Fitting an antibody Fv to a bacterial ferredoxin domain

The surface covered by the antibody comprised the target's C-terminal helix, its N-terminus and a neighboring loop and strand, where acidic side chains lay among hydrophobic ones. The target was a (2Fe-2S) ferredoxin domain-containing protein from Bacillota. Every structure and binding effect described here was computed, not measured.

Target sequence: MLVIKVCVGSSCHLRGAYGVINKIKDLLAKKELEGKVKLEACFCQNNCHEAVNITVGDEVVSGVTPDNVVQRLAVYLQEIE

Starting Fv: VH: EVQLQQSGAELVKAGASVKLSCPASGLSSTYLYIHWVKQRPEQGLEWIGRIFAQFGTKKFDPKFQGKATITADTSSNTAYLQLSSLTSEDTAVYYCARINNLAFAYWGQGTTLTVSS VL: DIQMTQSSSSFSVSLGDRVTITCKATEDVKNLLAWYQQKPGSAPRLLISGASTLQTGVPSRFSGSGSGKDYTLSITSLQTEDVATYYCQQLGLQPYTFGGGTKLEIK

The predicted pose of the binder on its target:
Amino acid sequence: MLVIKVCVGSSCHLRGAYGVINKIKDLLAKKELEGKVKLEACFCQNNCHEAVNITVGDEVVSGVTPDNVVQRLAVYLQEIE
Amino acid sequence: EVQLQQSGAELVKAGASVKLSCPASGLSSTYLYIHWVKQRPEQGLEWIGRIFAQFGTKKFDPKFQGKATITADTSSNTAYLQLSSLTSEDTAVYYCARINNLAFAYWGQGTTLTVSS
Amino acid sequence: DIQMTQSSSSFSVSLGDRVTITCKATEDVKNLLAWYQQKPGSAPRLLISGASTLQTGVPSRFSGSGSGKDYTLSITSLQTEDVATYYCQQLGLQPYTFGGGTKLEIK
């Protein structure tokens, strides 16, 4: 299982973490990857400055927003297709 | 700090095969995903293919189908590129690379392969 | 497959110049576009990811822009250490193809 974590702490909540989560859920369903990729929420103490913090396989992906998450994840999801 | 320390230069006769290695160190996770890139002398960069070891998934540029084989060993965090039926067109530097932040953020130093007639 | 074309194979430039290198894709790559710098004997170095995101440790005189099929790398106030070959790469769809490269030379 490849694990994607989305920070839902107060700063990330204000930057649209739930919108990011919903976009990821829709993307995983559309690509039929729910058996290979697990989406988790975390309460990280990281400072979320301008965008949502996510990790893909324990690697940080910065600058994530609901508007760009699909494109940013496509690079990683193509690694397992 | 991620490091990709590629194997040393190879001199191999035409018609033979060679297997190049890309041990990875400093990975923060157990996931091993590696890309291979070819650069002929005085020429540009060509994407060969990639592997994600834990899923066993691979993809190649059609130009390298039948020429290149990519494998990995998760116990040693090493990816491999095997080239078969070598010709002078295979003389190049071969890089391994790893995606971070939507691009190839980590590159090996390259392995120079020379194919002699 | 998506093909990437860089507008020139080489530029002759002067120190302090503004330099613009363009890269055109045959299909929309949705801003999944990287720029690399390569000096002789070395591996490529990532400068820009996601069309416009400057990588840590890269001087602020480098910038990237563009969308769709058309992307640009800009260098303001060119320095001697910027003499290199520059490549674009699309990461919208595998195979992740590179542009042919643009070599900068000081005149």
């Amino acid at each position: 299982m490849l694990v994607i974590k989305v920070c839902v702490g107060s700063s990330c909540h204000l930057r649209g973490a739930y919108g990011v989560i919903n976009k990821i859920k829709d993307l995983l369903a559309k690509k039929e990857l729910e058996g290979k990729v697990k989406l988790e929420a975390c309460f990280c103490q990281n400072n979320c400055h301008e965008a949502v913090n996510i990790t893909v396989g324990d690697e940080v992906v910065s600058g994530v927003t609901p508007d760009n998450v699909v494109q940013r994840l496509a690079v990683y999801l193509q690694e397992i297709e | 700090e991620v490091q990709l320390q590629q194997s040393g230069a190879e001199l191999v006769k035409a018609g033979a095969s060679v297997k190049l290695s890309c041990p990875a160190s400093g990975l923060s996770s157990t996931y091993l995903y590696i890309h291979w890139v070819k650069q002929r002398p005085e020429q540009g960069l060509e994407w060969i293919g990639r592997i994600f070891a834990q899923f066993g998934t691979k993809k190649f540029d059609p130009k390298f189908q039948g020429k290149a084989t990519i494998t990995a060993d998760t116990s040693s965090n090493t990816a491999y590129l095997q080239l078969s039926s070598l010709t002078s067109e295979d003389t190049a530097v071969y890089y391994c690379a790893r995606i971070n932040n939507l691009a190839f953020a980590y590159w090996g130093q390259g392995t120079t392969l020379t194919v002699s007639s | 497959d998506i093909q990437m074309t860089q507008s020139s194979s080489s530029f002759s430039v002067s120190l302090g110049d503004r330099v613009t290198i363009t890269c055109k894709a045959t299909e929309d790559v949705k801003n999944l576009l990287a720029w690399y710098q390569q000096k002789p004997g070395s591996a490529p170095r990532l400068l820009i990811s996601g069309a416009s995101t400057l990588q840590t440790g890269v001087p602020s005189r480098f910038s990237g822009s563009g969308s769709g099929k058309d992307y640009t790398l800009s260098i303001t106030s060119l320095q001697t250490e910027d003499v290199a070959t520059y490549y674009c790469q699309q990461l919208g769809l595998q195979p992740y193809t590179f542009g042919g490269g643009t070599k900068l030379e000081i005149k």

Binder residues carry the prefix H: (heavy chain) or L: (light chain), and target residues have none; numbering is sequential along each chain. Initially, H:Arg98 paired with Glu59 in the strand, while H:His35 and H:Arg50 met the end of the helix around Glu79. H:Ile99 rested on Val75 and Tyr76, and CDR-L3 lay against Gln78. Each mutant was made from the running best, at first the starting Fv, and compared with it.

Mutant 1, H:p.Arg50Tyr, came out far behind in the prediction. In CDR-H2, the arginine had lain against Glu79 and hydrogen-bonded to the backbone of Gln78, Glu79 and Glu81. The mutant could not be placed reliably on the target. A helix's C-terminal end exposes carbonyl oxygens that suit a flexible, positive donor, and a rigid aromatic ring may have fitted poorly there.

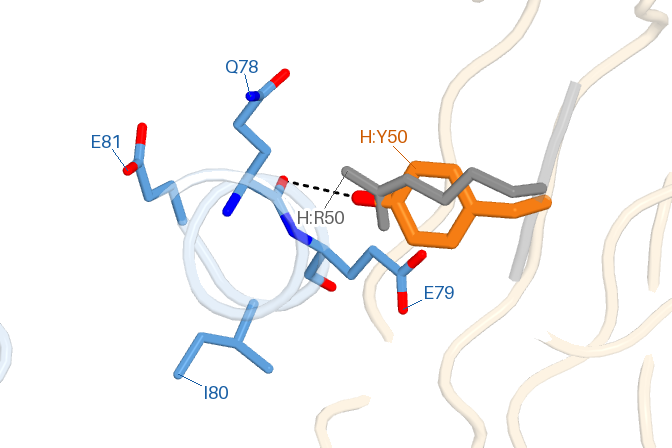
H:p.Arg50Tyr, with the old side chain in gray, the new one in orange, and target residues Gln78, Glu79, Ile80 and Glu81 in blue. Here and below, any dashes link polar atoms that lie close in one sampled model; the description keeps to bonds found in a majority of the models.

Mutant 2, H:p.Ile99Val, was predicted to bind more tightly and became the running best. Shorter by one carbon, this CDR-H3 residue kept its contact with Val75 but left Tyr76. Meanwhile, H:Tyr33 settled against Glu79, and H:Thr57 moved its hydrogen bond from the backbone of Glu79 to that of Ile80. The smaller side chain may have let the surrounding loops sit more comfortably.

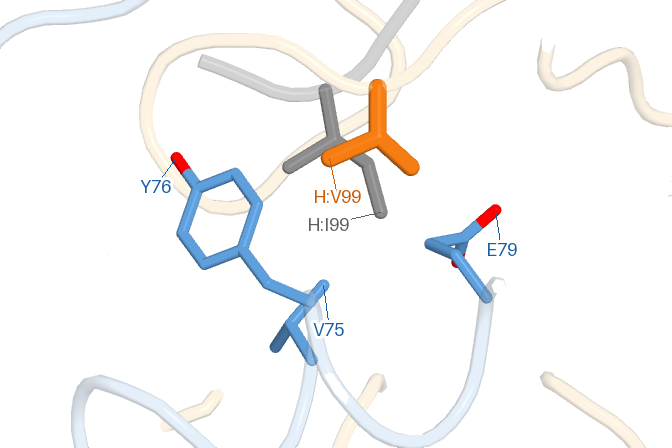
H:p.Ile99Val beside target residues Val75, Tyr76 and Glu79.

With H:p.Val99Ala, mutant 3 had much lower predicted affinity. Alanine lost Val75 and only grazed Glu59, the binder shifted, and both H:Tyr33 and H:His35 parted from Glu79. A new salt bridge from H:Arg50 to Glu79 did not make up the difference. The position apparently needed enough hydrophobic bulk to reach the helix, with valine a better fit than isoleucine.

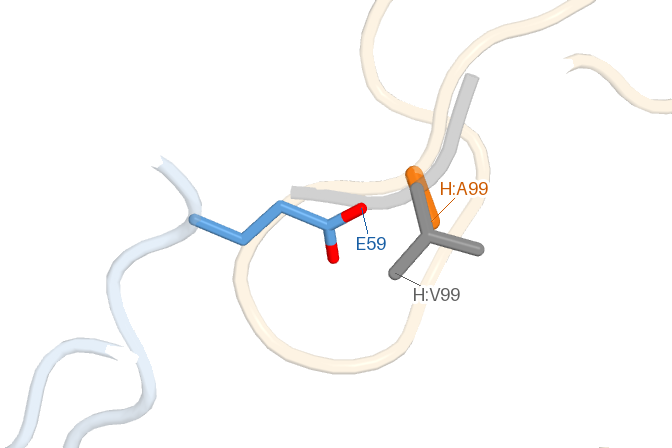
H:p.Val99Ala near target Glu59, with the old binder laid onto the new pose.

Mutant 4 combined L:p.Leu91Met, L:p.Leu93Arg and L:p.Tyr96Leu in CDR-L3, and it underperformed in silico. Methionine stayed on Val75 and added a backbone hydrogen bond to Gln78, while L:Arg93 remained peripheral. L:Tyr96 had bonded to the backbone of Val75 and leaned on Gln78, whereas leucine scarcely reached Gln78. Losing the ring was a plausible cost, though not one tested alone.

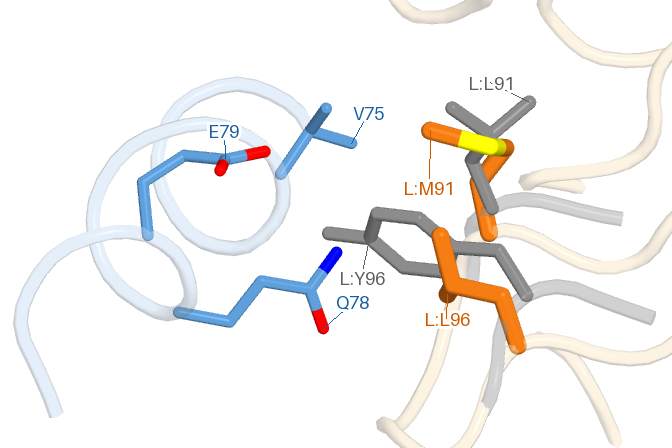
L:p.Leu91Met and L:p.Tyr96Leu with target residues Val75, Gln78 and Glu79.

Mutant 5, H:p.Tyr33Arg in CDR-H1, was computed to be unfavorable. Where tyrosine had simply rested on Glu79, arginine formed salt bridges with Glu59 and Glu79 and also lay against Tyr76. These attractive contacts did not explain the result. Burying charged groups strips them of water, however, and ion pairs do not always repay that cost.

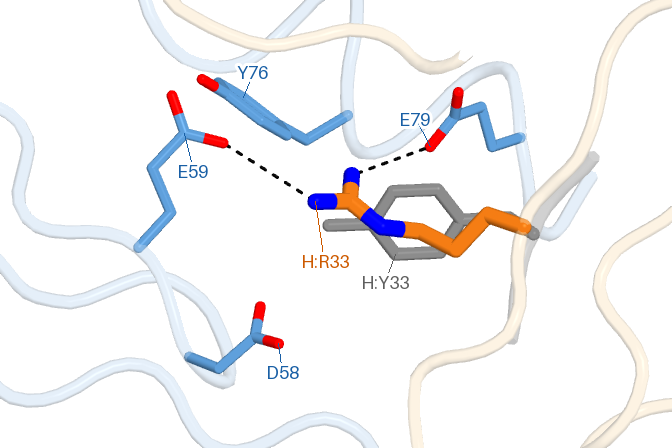
H:p.Tyr33Arg among target residues Asp58, Glu59, Tyr76 and Glu79.

Mutant 6 carried H:p.Arg98Ile, L:p.Leu91Pro and L:p.Leu93Asn, and fell far behind in the prediction. In the running best, H:Arg98 paired with Asp58, L:Leu91 touched Val75, and L:Leu93 only brushed Gln78. No dependable model of the new complex emerged. Isoleucine could not sustain a salt bridge and proline may have distorted CDR-L3, but their effects could not be separated.

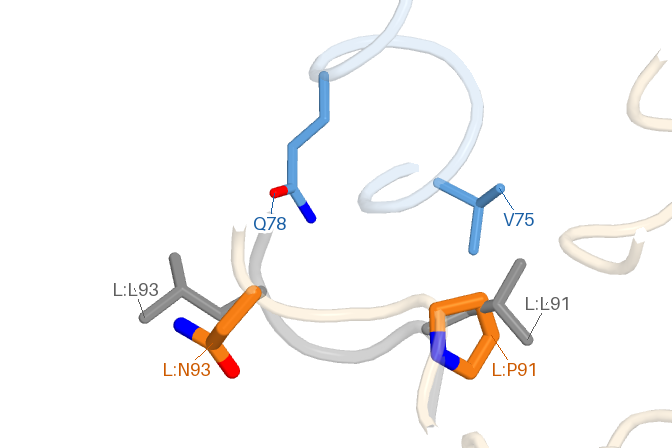
L:p.Leu91Pro and L:p.Leu93Asn near target Val75 and Gln78, with the mutant laid onto the earlier design's pose.

Mutant 7, with H:p.Tyr31Arg, H:p.Thr57Ile and L:p.Lys30Tyr, was predicted to bind much more weakly. H:Arg31 gained a salt bridge to Asp58 but gave up the tyrosine's contact with Leu2. H:Ile57 traded a hydrogen bond for packing against Lys36 and Ile80, and L:Tyr30 retained a backbone bond to Gln71. Elsewhere, H:Phe55 left Ile80 and H:Leu102 left Arg72, so lost packing may have outweighed the new ion pair.

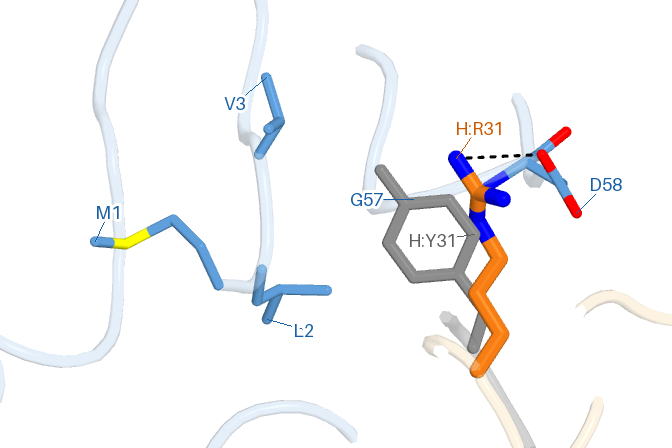
H:p.Tyr31Arg beside target residues Met1, Leu2, Gly57 and Asp58.

For mutant 8, H:p.Thr57Pro with H:p.Asn101Gln, predicted affinity was lower. Proline, lacking a hydroxyl, lost the bond to the backbone of Ile80. The backbone of H:Gln101 bonded to Tyr76, where the asparagine's had engaged Glu59. H:Tyr33 also lost Glu79 and L:Gly92 lost Gln78, suggesting that one or both substitutions disturbed the fit along the helix.

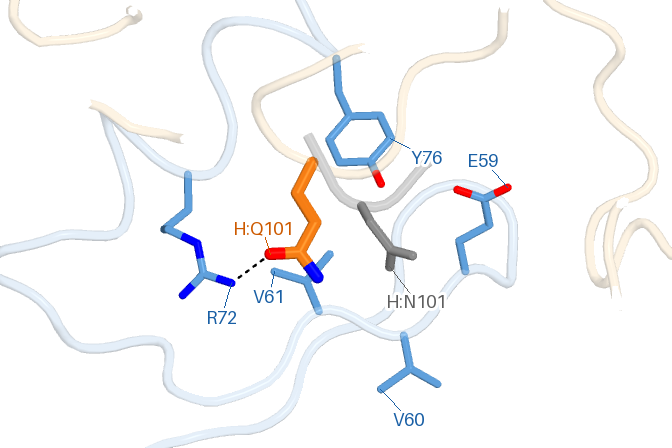
H:p.Asn101Gln with target residues Glu59, Val61, Arg72 and Tyr76.

Mutant 9 brought together H:p.Gln54Asn, L:p.Leu32Tyr and L:p.Tyr96Phe, and underperformed by a wide margin in silico. H:Gln54 and L:Tyr96 had bonded to the backbones of Met1 and Val75, respectively, and L:Leu32 had rested on Gln71 and Val75. The mutant's placement was too uncertain to read contacts from. A shortened reach, crowding at the helix or the missing hydroxyl could each have contributed.

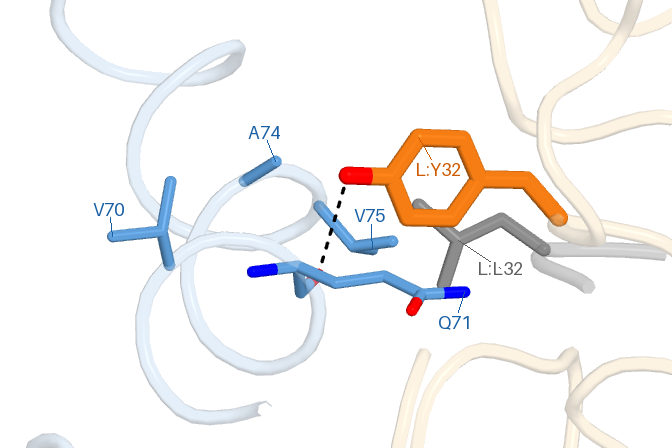
L:p.Leu32Tyr beside target residues Gln71, Ala74 and Val75.

Mutant 10 carried H:p.Tyr33Arg, H:p.Asn101Asp and L:p.Leu93Ser, and came out ahead in the prediction, so all three were carried forward. H:Arg33 again bridged Glu59 and Glu79, while H:Asp101 formed a salt bridge with Arg72 and a backbone bond to Tyr76. L:Ser93, like the leucine, hardly met Gln78. Because the arginine alone had been unfavorable, the gain depended on one or both companions. The aspartate was the likelier contributor, since it both engaged the helix and offset the added positive charge.

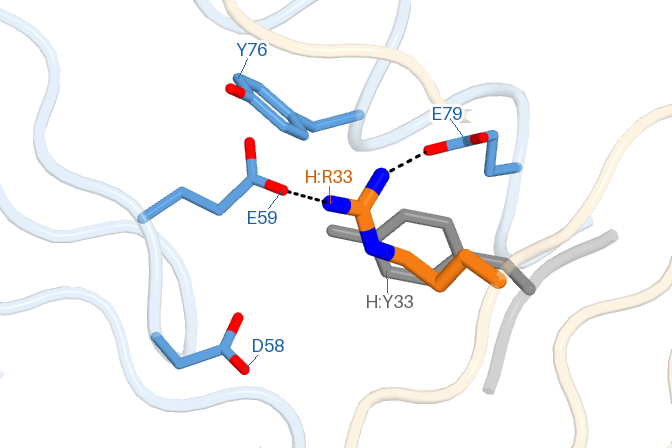
H:p.Tyr33Arg in mutant 10, with target residues Asp58, Glu59, Tyr76 and Glu79.

Mutant 11 paired H:p.Ser29Pro with H:p.Asn100His, and its higher predicted affinity made it the running best. Neither H:Ser29 nor the proline held a lasting contact with the target, and histidine kept the asparagine's hydrogen bond to Glu59. The contacts therefore left the gain unexplained, although proline might have steadied CDR-H1.

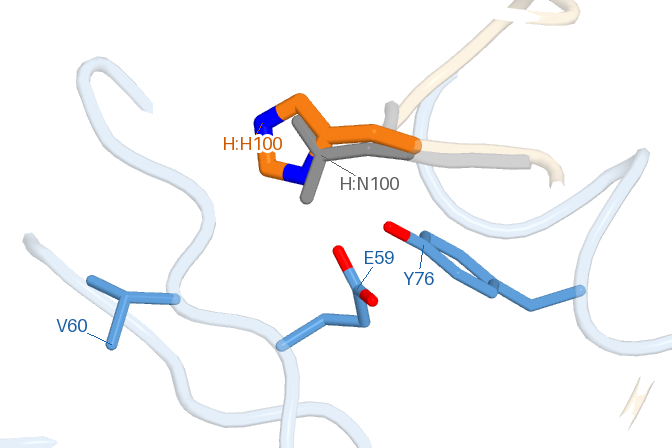
H:p.Asn100His beside target residues Glu59, Val60 and Tyr76.

Mutant 12, H:p.Ser28Gly with H:p.Arg98Asn, was predicted to bind more weakly. H:Ser28 had touched Asp58 and bonded to it through the backbone, but glycine made only slight contact. The short, neutral asparagine lost the arginine's salt bridges to Asp58 and Glu59. Both substitutions withdrew from the same acidic patch, which probably accounted for the decline.

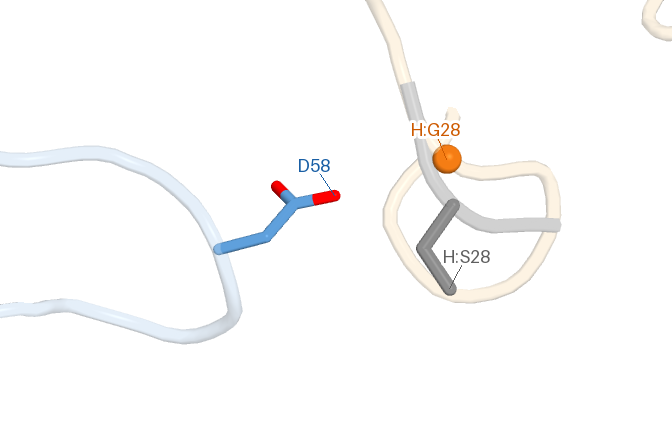
H:p.Ser28Gly next to target Asp58.

Mutant 13, H:p.Arg50Asn with H:p.Thr57Trp, came out about level in the prediction and was not kept. Asparagine gave up the arginine's backbone bonds, but H:Lys59 took over those to Gln78 and Glu81. Tryptophan replaced the threonine's hydrogen bond with packing across Lys36 and Ile80. H:Arg50 was thus replaceable in this setting, perhaps because another positive donor and a broad ring compensated.

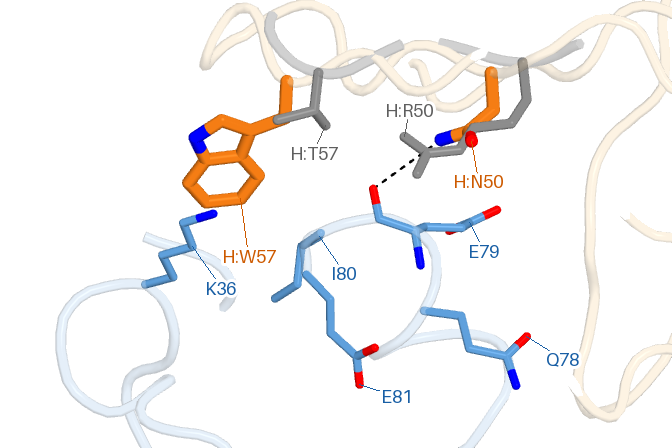
H:p.Thr57Trp and H:p.Arg50Asn with target Lys36 and Gln78 through Glu81.

Mutant 14 combined H:p.Tyr31Val, H:p.Phe52Leu and H:p.Leu102Tyr, a set computed to be unfavorable. H:Val31 kept Asp58 but no longer reached Leu2 or Gly57, and H:Leu52 kept Ile80 but lost Glu79. H:Tyr102 covered Gln71 and Arg72 as leucine had. The likeliest cost was the surface left uncovered when aromatic rings gave way to smaller side chains.

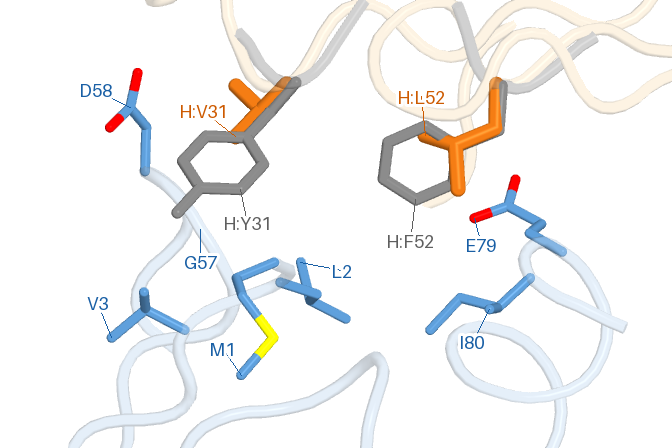
H:p.Tyr31Val and H:p.Phe52Leu with target Leu2, Gly57, Asp58, Glu79 and Ile80.

In mutant 15, H:p.Thr57Val, L:p.Leu91Val and L:p.Tyr96Phe left predicted affinity essentially unchanged, and the running best stood. H:Val57 touched Ile80 without the threonine's hydrogen bond, and L:Val91 preserved the leucine's contacts with Val75 and Gln78. L:Phe96 lost a hydrogen bond to Gln78 but lay against both helix residues. Neither hydroxyl seemed essential here, which hinted that mutant 9 had suffered from its other substitutions.

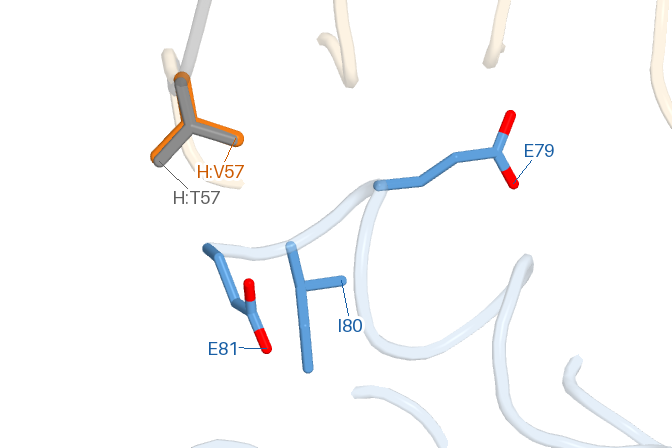
H:p.Thr57Val beside target residues Glu79, Ile80 and Glu81.

The best design overall was mutant 11, which far outperformed the starting Fv in silico and had a confidently modelled interface. It carried H:p.Ser29Pro, H:p.Tyr33Arg, H:p.Ile99Val, H:p.Asn100His, H:p.Asn101Asp and L:p.Leu93Ser.

Final Fv: VH: EVQLQQSGAELVKAGASVKLSCPASGLSPTYLRIHWVKQRPEQGLEWIGRIFAQFGTKKFDPKFQGKATITADTSSNTAYLQLSSLTSEDTAVYYCARVHDLAFAYWGQGTTLTVSS VL: DIQMTQSSSSFSVSLGDRVTITCKATEDVKNLLAWYQQKPGSAPRLLISGASTLQTGVPSRFSGSGSGKDYTLSITSLQTEDVATYYCQQLGSQPYTFGGGTKLEIK

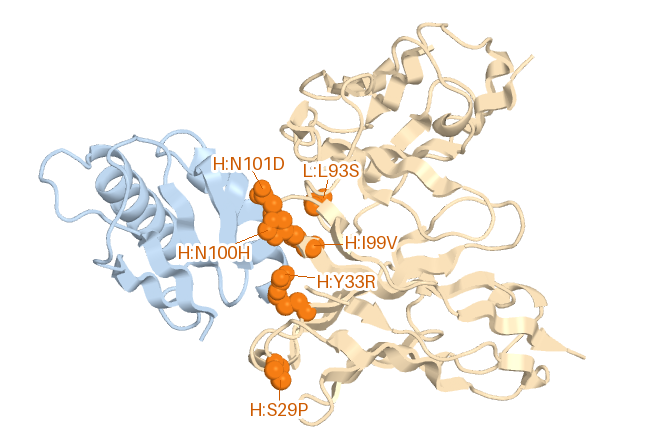
The whole final complex, with the target in pale blue, the binder in pale orange, and side chains that differ from the start as orange spheres.

The predictions favored a binder that matched the target's charges. H:Arg98 and H:Arg33 faced the acidic Asp58, Glu59 and Glu79, with H:His100 as a further partner for Glu59, while H:Asp101 met Arg72. H:Arg33 was favored only in combination, accompanied by H:Asp101 and L:Ser93. At the helix end, the favored designs offered hydrogen-bonding groups: H:His35 for Glu79 and a positive donor such as H:Arg50 for the backbone.

For packing, the predictions favored a small branched side chain, H:Val99, against Val75. Less directly, combined substitutions pointed to aromatic rings at H:Tyr31 over Leu2 and Gly57, H:Phe52 over Glu79 and Ile80, and L:Tyr96 against Gln78. The clearest things to avoid were alanine in place of H:Val99 and tyrosine in place of H:Arg50. Sets that removed H:Arg98, enlarged L:Leu32, or replaced H:Thr57 or L:Leu91 with proline were also predicted to bind more weakly.